The surface we are looking at belongs to IbaG, an acid stress protein from Escherichia coli. Our binder, a nanobody, covers a helical face, the loop that follows it and the edge of a strand. All structures and binding effects here are predicted by a model, and none should be taken as an experimental result.

Here is the target: MENNEIQSVLMNALSLQEVHVSGDGSHFQVIAVGELFDGMSRVKKQQTVYGPLMEYIADNRIHAVSIKAYTPAEWARDRKLNGF

And here is the starting nanobody: ELQLVESGGGLVQAGGSLTVSCAASGFTVSDFIMGWSRQAPGKERELVAGILILGNTNYADTVKGRFTISRDNAKNTLYLQMNSLKPEDTAMYYCARWILRGGVVRSADGYWGQGTQVTVSG

Predicted structure:
């Protein structure tokens, strides 16, 4: 599965401002930035992003995926730590 | 010992309803990402419904509005209620568990039951 395909799935399924995907075609890291995360716990943010991706995890198109989820305000503080 | 035992499959007429069950042992279903996948002969396995640790649900477009995933934590059991069944829903239905650890879900950590057959006749 390609990085841009994961980005498209998430942008189509969720109201996100930014999605950054890195990976090797089977193991991926996802950074999702969205106002919808405001007031959510860290686990709830991660679960919100995993929902649309579970189909690909279940059929082995994604072997592993890690999620970092931020509000835009959180992202403004943390983006340099993630190389942005 | 971890076990997932599916039951409740059978033959049903198109337009009918059926509930399949998955009894879990060796772990608590509410602590894990759970789901139902199906596989028809000659086709790839597809996820039809998932329920996340916090109870959020997700469905494949082909079943949305017709299927409902739920869990009963007291019975440690996962359910799939299937309504308005079509011949295309004919498949072996599998219960599955995935682990969310440190913000990571791995496909290889998926644990699968043996499946229950659902056959929908026209």
């Amino acid at each position: 599965m390609e990085n841009n395909e994961i980005q498209s799935v998430l942008m189509n399924a969720l109201s996100l401002q930014e999605v950054h995907v890195s990976g090797d075609g089977s193991h991926f890291q996802v950074i999702a930035v969205g106002e919808l995360f405001d007031g959510m716990s860290r686990v709830k943010k991660q679960q919100t992003v995993y929902g649309p991706l579970m189909e690909y995890i279940a059929d082995n198109r994604i072997h592993a995926v890690s999620i970092k989820a931020y509000t835009p305000a959180e992202w403004a503080r943390d983006r340099k730590l993630n190389g942005f | 010992e971890l076990q997932l035992v599916e039951s409740g499959g059978g033959l049903v007429q198109a337009g009918g309803s059926l509930t399949v069950s998955c009894a879990a042992s060796g772990f608590t279903v509410s602590d894990f990402i759970m789901g139902w996948s199906r596989q028809a002969p000659g086709k790839e396995r597809e996820l039809v419904a998932g329920i996340l640790i916090l109870g959020n649900t997700n469905y494949a477009d082909t079943v949305k509005g017709r299927f409902t995933i739920s869990r009963d934590n007291a019975k440690n059991t996962l359910y799939l209620q299937m309504n308005s069944l079509k011949p295309e829903d004919t498949a072996m239905y599998y219960c599955a568990r995935w682990i969310l650890r440190g913000g990571v879900v791995r496909s290889a950590d998926g644990y699968w039951g043996q499946g229950t057959q659902v056959t929908v006749s026209g």

Numbering is sequential along each chain, with no antibody scheme. The binder's CDR2 lies against target V43, K44, Q47 and G51, while its I33, L47 and W98 gather around target M54. CDR3 covers target Y50 and pairs, backbone to backbone, with target H63, V65 and I67. We compare each mutant with the parent sequence, meaning the best design so far.

We begin with N58->K and I99->V, and predicted binding is essentially unchanged. In CDR2, lysine trades packing on target G51 for a salt bridge with target E55. Position 99 has no lasting contact either way, and CDR3 loses some backbone hydrogen bonding. Neither edit is kept.

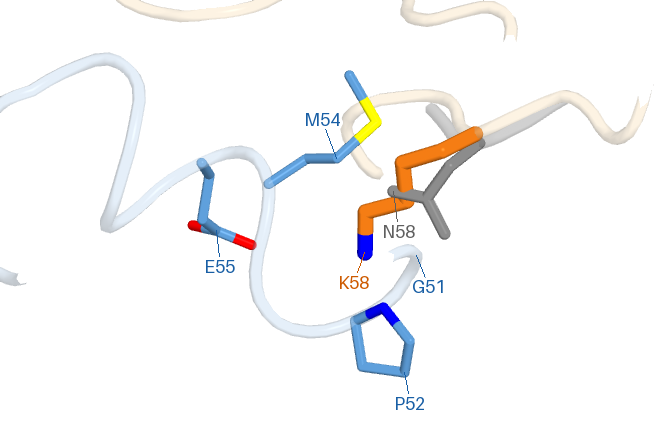
Here N58->K is shown by target G51, P52, M54 and E55, with the old side chain gray, the new one orange and the target blue. Here and below, any dashes link polar atoms that lie close in one sampled model; the text counts only contacts that most of the models share.

Now take L54->E, N58->T and R106->M. The predicted effect is neutral. Glutamate gives up target V43 but stays against K44, threonine shifts to target M54, and methionine settles on target A64. CDR3 loosens its hold on target Y50, perhaps offsetting the new contacts, and the parent sequence stays.

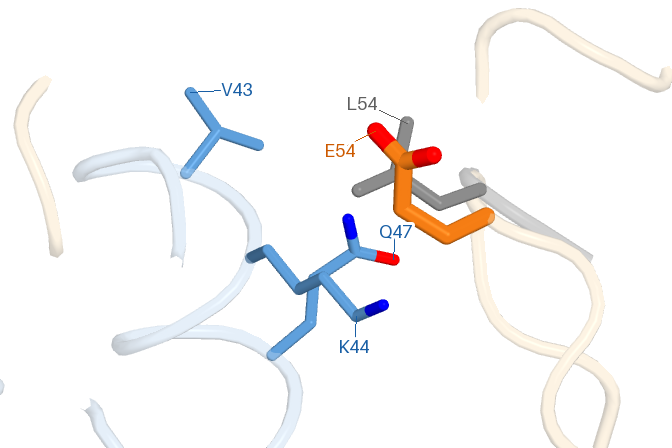
We see L54->E beside target V43, K44 and Q47.

What about L54->F alone? Predicted binding is about the same. The ring keeps leucine's contacts with target V43 and K44 and extends to Q47, but covering more of the helix is not enough for the edit to be retained.

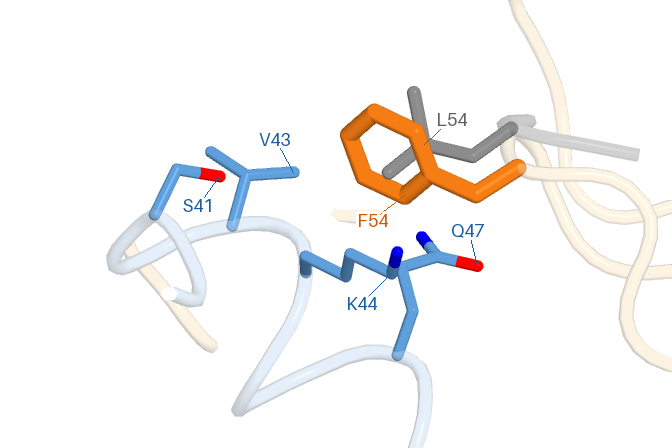
This is L54->F with target S41, V43, K44 and Q47.

Combine L54->F with L100->M and G110->I, and predicted binding is greatly improved. Phenylalanine sits as before. In CDR3, the flexible methionine reaches target Q46 as well as Y50, and isoleucine meets target I57 where glycine had no stable partner. Since phenylalanine alone made no difference, the gain probably involves one or both CDR3 edits. This becomes the parent sequence.

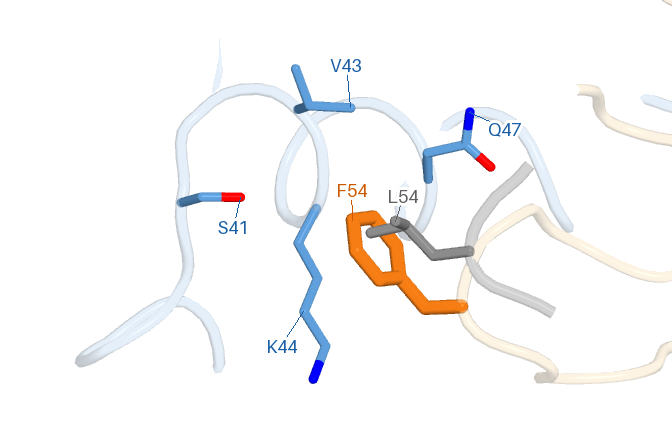
This mutant's L54->F appears with target S41, V43, K44 and Q47.

With N58->R and G102->D, we expect little change in affinity. Asparagine only grazed the helix, whereas arginine hydrogen-bonds to the backbone of target G51 and lies along G51 and P52. Aspartate, in CDR3, forms a salt bridge with target R42. The cost of taking charged groups out of water may cancel these gains, and both edits are set aside.

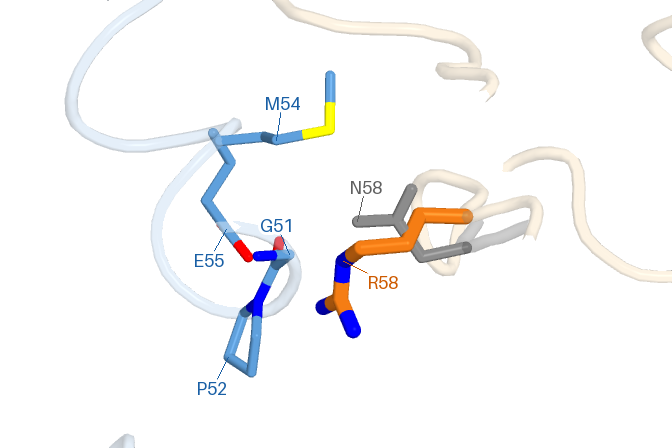
Target G51, P52, M54 and E55 are drawn around N58->R.

Pairing I53->T with N58->R has a slightly positive predicted effect. Arginine repeats those contacts. Threonine, also in CDR2, preserves the packing and backbone hydrogen bond to target Q47, and its hydroxyl adds a bond that isoleucine cannot make. We cannot divide the credit, and both edits go forward.

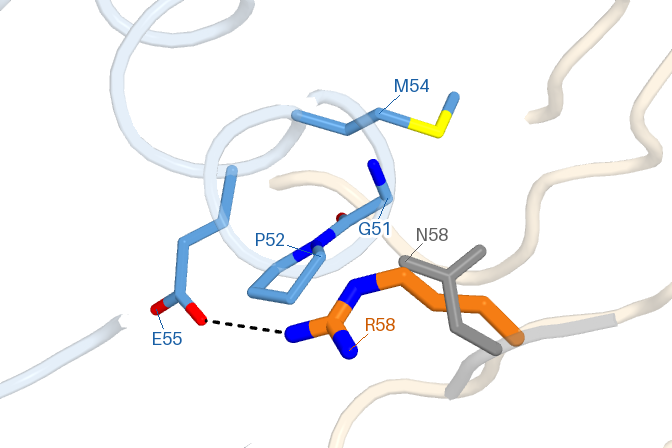
This mutant's N58->R is shown near target G51, P52, M54 and E55.

Next, V104->F leaves predicted binding much as it was. Valine rests on target S66, and the ring spreads along the strand to A64 and V65 too, while binder I110 loses target I57. Extra bulk seems to buy nothing here, so valine stays.

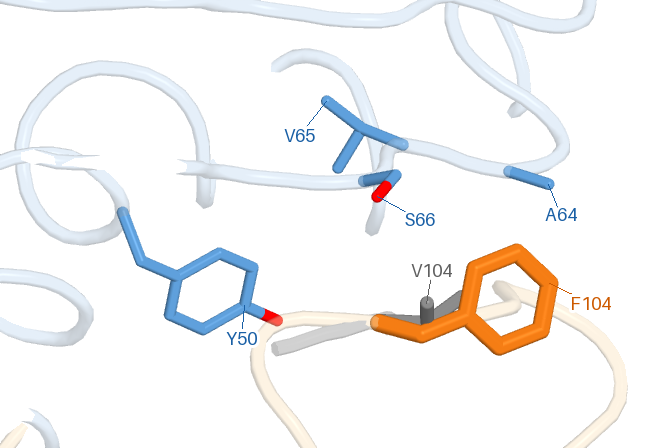
We see V104->F with target Y50, A64, V65 and S66.

One position along, V105->W is expected to enhance affinity slightly. Tryptophan maintains the contact with target Y50 and the backbone pairing with V65. It gives up target I57, but leans on V65 and hydrogen-bonds to Q46. Binder G103 loses its pairing with target I67, which may limit the benefit. Tryptophan joins the parent sequence.

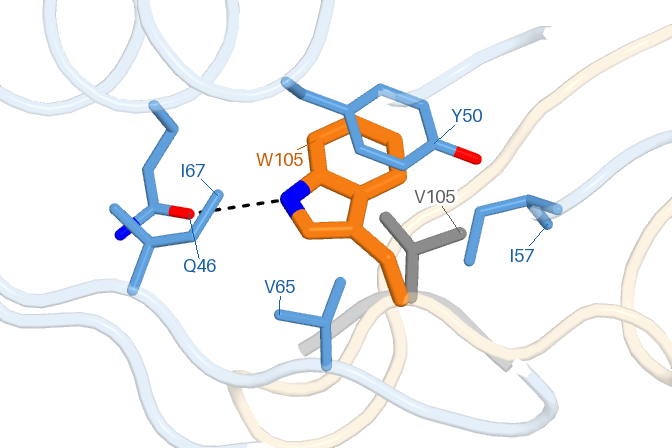
Here is V105->W among target Q46, Y50, I57, V65 and I67.

For I99->V by itself, the predicted effect is neutral. Neither side chain holds a contact with the target, so removing a methyl group plausibly matters little. We keep isoleucine.

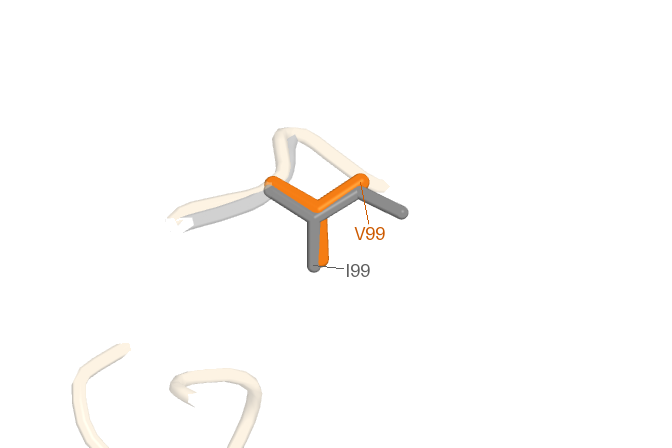
The edit I99->V is shown with no target residue near enough to draw.

Together, I33->L, T53->S and G103->I are expected to reduce affinity. Leucine in CDR1 keeps the same partners. Serine retains the hydrogen bonds to target Q47 but loses threonine's packing. Isoleucine adds contacts with target S66, I67 and K68, while nearby CDR3 residues lose target A64, V65 and I57. Replacing glycine may disturb the loop, though no edit is isolated, and none is kept.

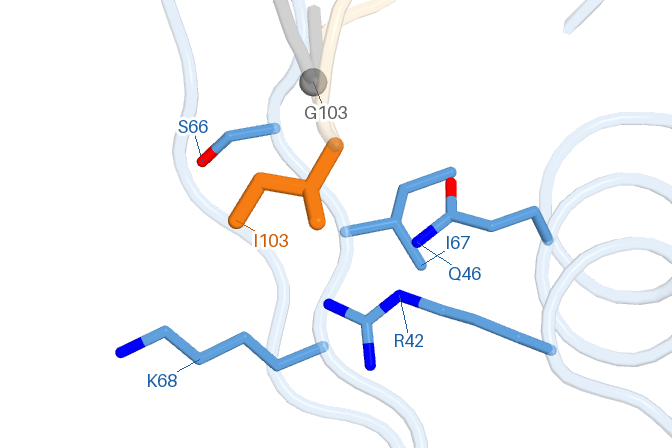
This is G103->I near target R42, Q46, S66, I67 and K68.

Now consider W105->V with I110->A. Predicted binding is improved. Valine returns to target Y50 and I57, alanine gives up isoleucine's contact with I57, and binder M100 gains target Q47 and Y50. Compared with the parent sequence before tryptophan came in, only position 110 differs, suggesting that a small residue suits it better even without touching the target. Both edits are carried forward.

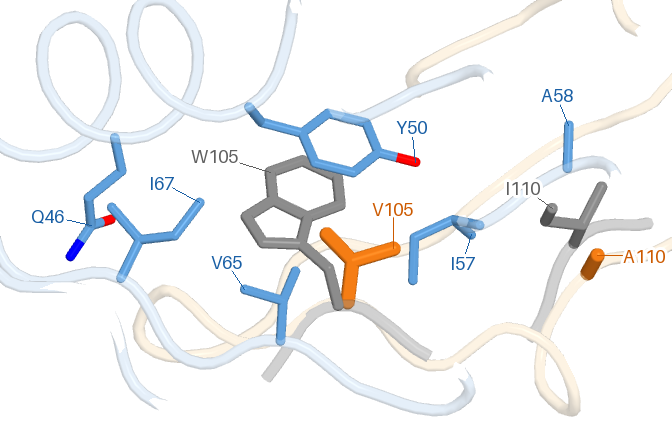
Both W105->V and I110->A appear with target Q46, Y50, I57, A58, V65 and I67.

The predicted effect of G103->Y with R106->L is strongly negative. Tyrosine keeps the backbone bond to target I67 and reaches R42 and K68, while leucine rests on target A64, which arginine only brushed. These contacts do not explain the drop, although losing glycine's flexibility or arginine's charge might. The parent sequence stands.

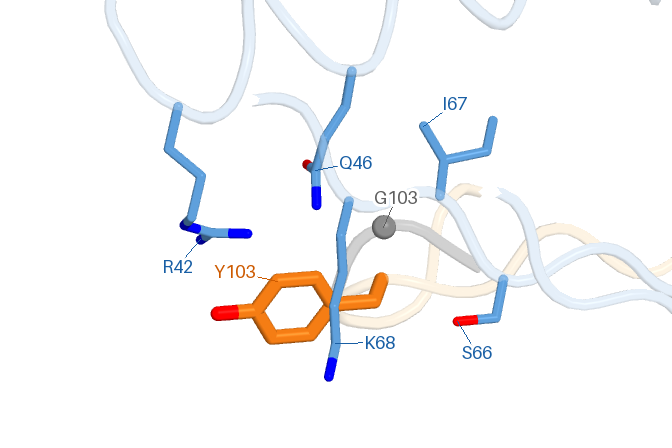
We see G103->Y near target R42, Q46, S66, I67 and K68.

When we make I33->L, F54->L and R58->N, predicted binding is sharply reduced. Position 33 loses target Q47 and M54, position 54 swaps its packing on target Q47 for a backbone hydrogen bond, and position 58 loses target P52. Thinner coverage of the helical face is a plausible cause, and the mutant is dropped.

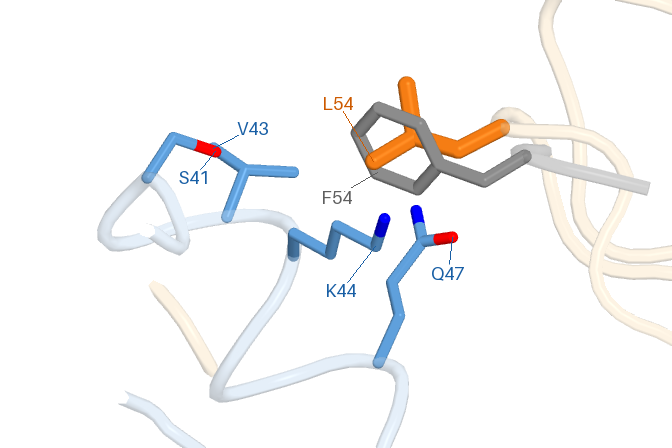
Target S41, V43, K44 and Q47 are drawn beside F54->L.

Try L52->N with S107->Y, and predicted binding hardly moves. In CDR2, asparagine rests on target Q47 just as leucine does. In CDR3, tyrosine keeps the backbone pairing with target H63 and lies against A58, N60 and H63, but gives up serine's contact with I57 and its side-chain hydrogen bonds to N60 and the H63 backbone. The new packing may roughly balance the lost bonds, and neither edit is adopted.

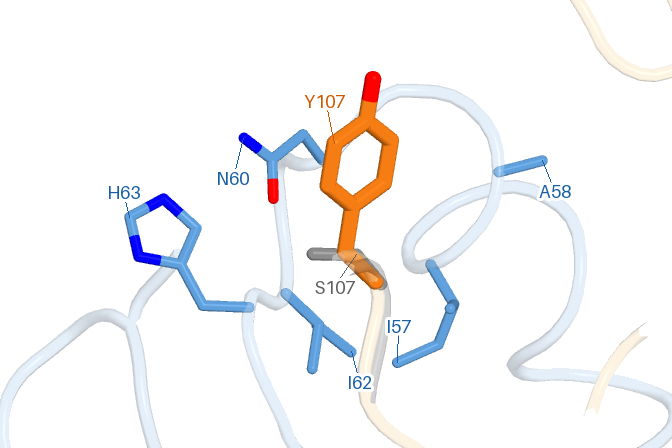
The edit S107->Y is shown among target I57, A58, N60, I62 and H63.

Staying in CDR3, V105->L with A108->H is expected to reduce affinity greatly. Leucine keeps valine's partners, and histidine finds no stable contact where alanine skimmed target H63. Binder L52 and M100 both lose target Q47, hinting at a shifted fit, but the local contacts offer no clear explanation. We retain neither edit.

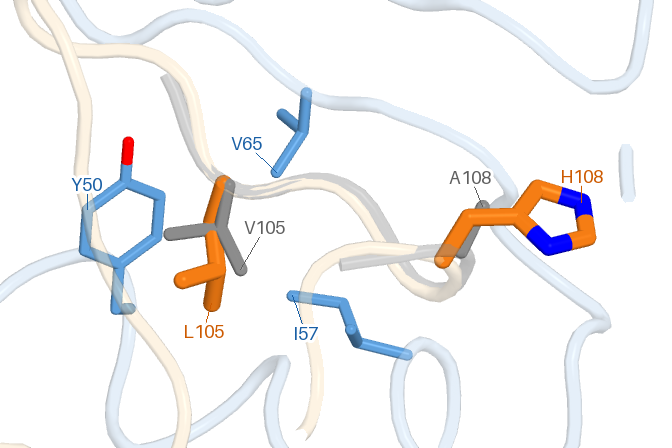
Here are V105->L and A108->H with target Y50, I57 and V65.

The single edit R58->F has a large negative predicted effect. The ring still touches target G51, but cannot hydrogen-bond to its backbone and no longer reaches P52. Binder I33 also loses target Q47 and Y50. This spot appears to suit a polar side chain better than an aromatic one, so arginine remains.

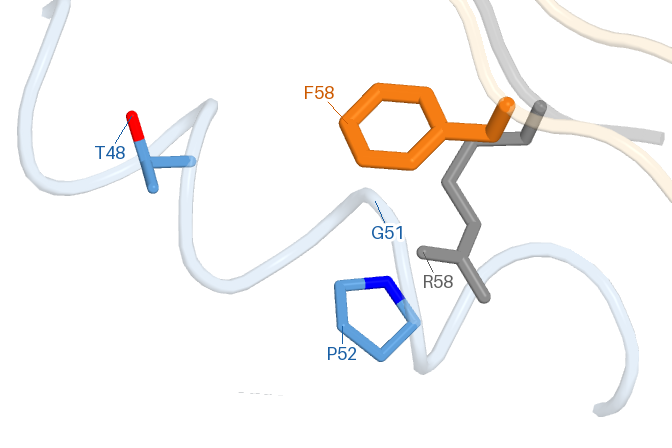
This is R58->F beside target T48, G51 and P52.

With F54->L and V105->I, predicted binding is greatly reduced. Leucine holds only target K44, letting go of V43 and Q47, and isoleucine keeps its strand pairing but loses target I57. Packing thins in both regions, so either edit could be responsible, and neither goes forward.

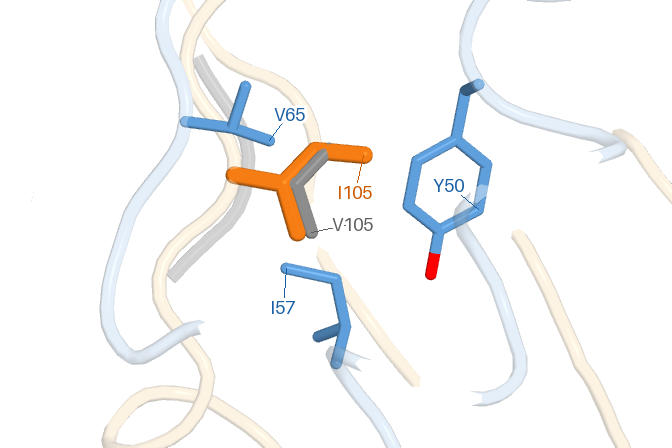
We see V105->I with target Y50, I57 and V65.

How about F54->E with R58->N? Predicted binding is roughly unchanged. Glutamate loses target V43 and Q47 but forms a salt bridge with K44, while asparagine gives up arginine's hold on target G51 and P52. The charge pair may make up for the lost contacts. The parent sequence stays as it is.

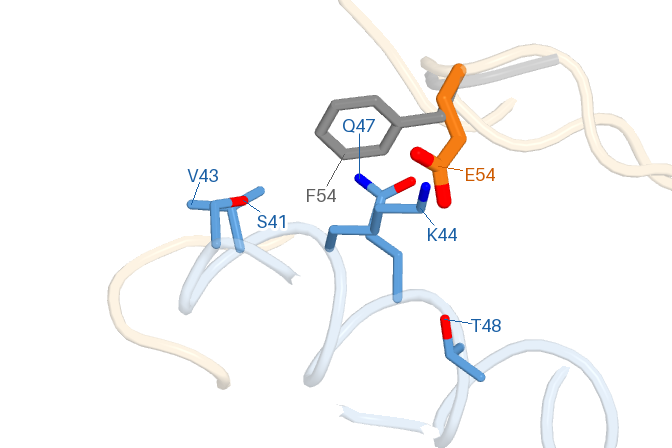
Here F54->E appears with target S41, V43, K44, Q47 and T48.

The best design therefore carries I53->T, L54->F, N58->R, L100->M and G110->A. Its predicted binding is greatly improved over the start, and its interface is modelled with confidence.

Here is its sequence: ELQLVESGGGLVQAGGSLTVSCAASGFTVSDFIMGWSRQAPGKERELVAGILTFGNTRYADTVKGRFTISRDNAKNTLYLQMNSLKPEDTAMYYCARWIMRGGVVRSADAYWGQGTQVTVSG

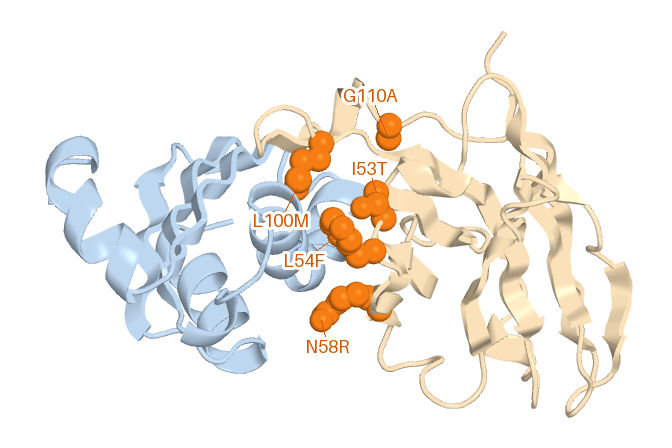
The whole final complex shows the target in pale blue and the binder in pale orange, with side chains that differ from the start as orange spheres.

So what does IbaG want from a binder? On the helical face, the predictions favor hydrophobic cover, with binder I33, L47, W98 and M100 spread over target Q47, Y50, M54 and A58. In CDR2 they favor threonine at 53, which both packs against and hydrogen-bonds to target Q47, and arginine at 58, reaching the backbone of target G51. At binder position 54, phenylalanine spans target V43, K44 and Q47, and glutamate paired with K44 looks like a workable alternative.

Along the target's loop and strand, the predictions favor backbone pairing through binder G103, V105 and S107, with that valine against target Y50 and I57, and a small residue at binder position 110. They argue directly against phenylalanine at binder position 58. With less certainty, because those edits came in groups, they argue against bulk at 103, leucine at 33, a return to leucine at 54, and leucine or isoleucine at 105. Extra contacts or a new salt bridge often leave predicted affinity where it was, so judge each edit by what happens across the whole interface.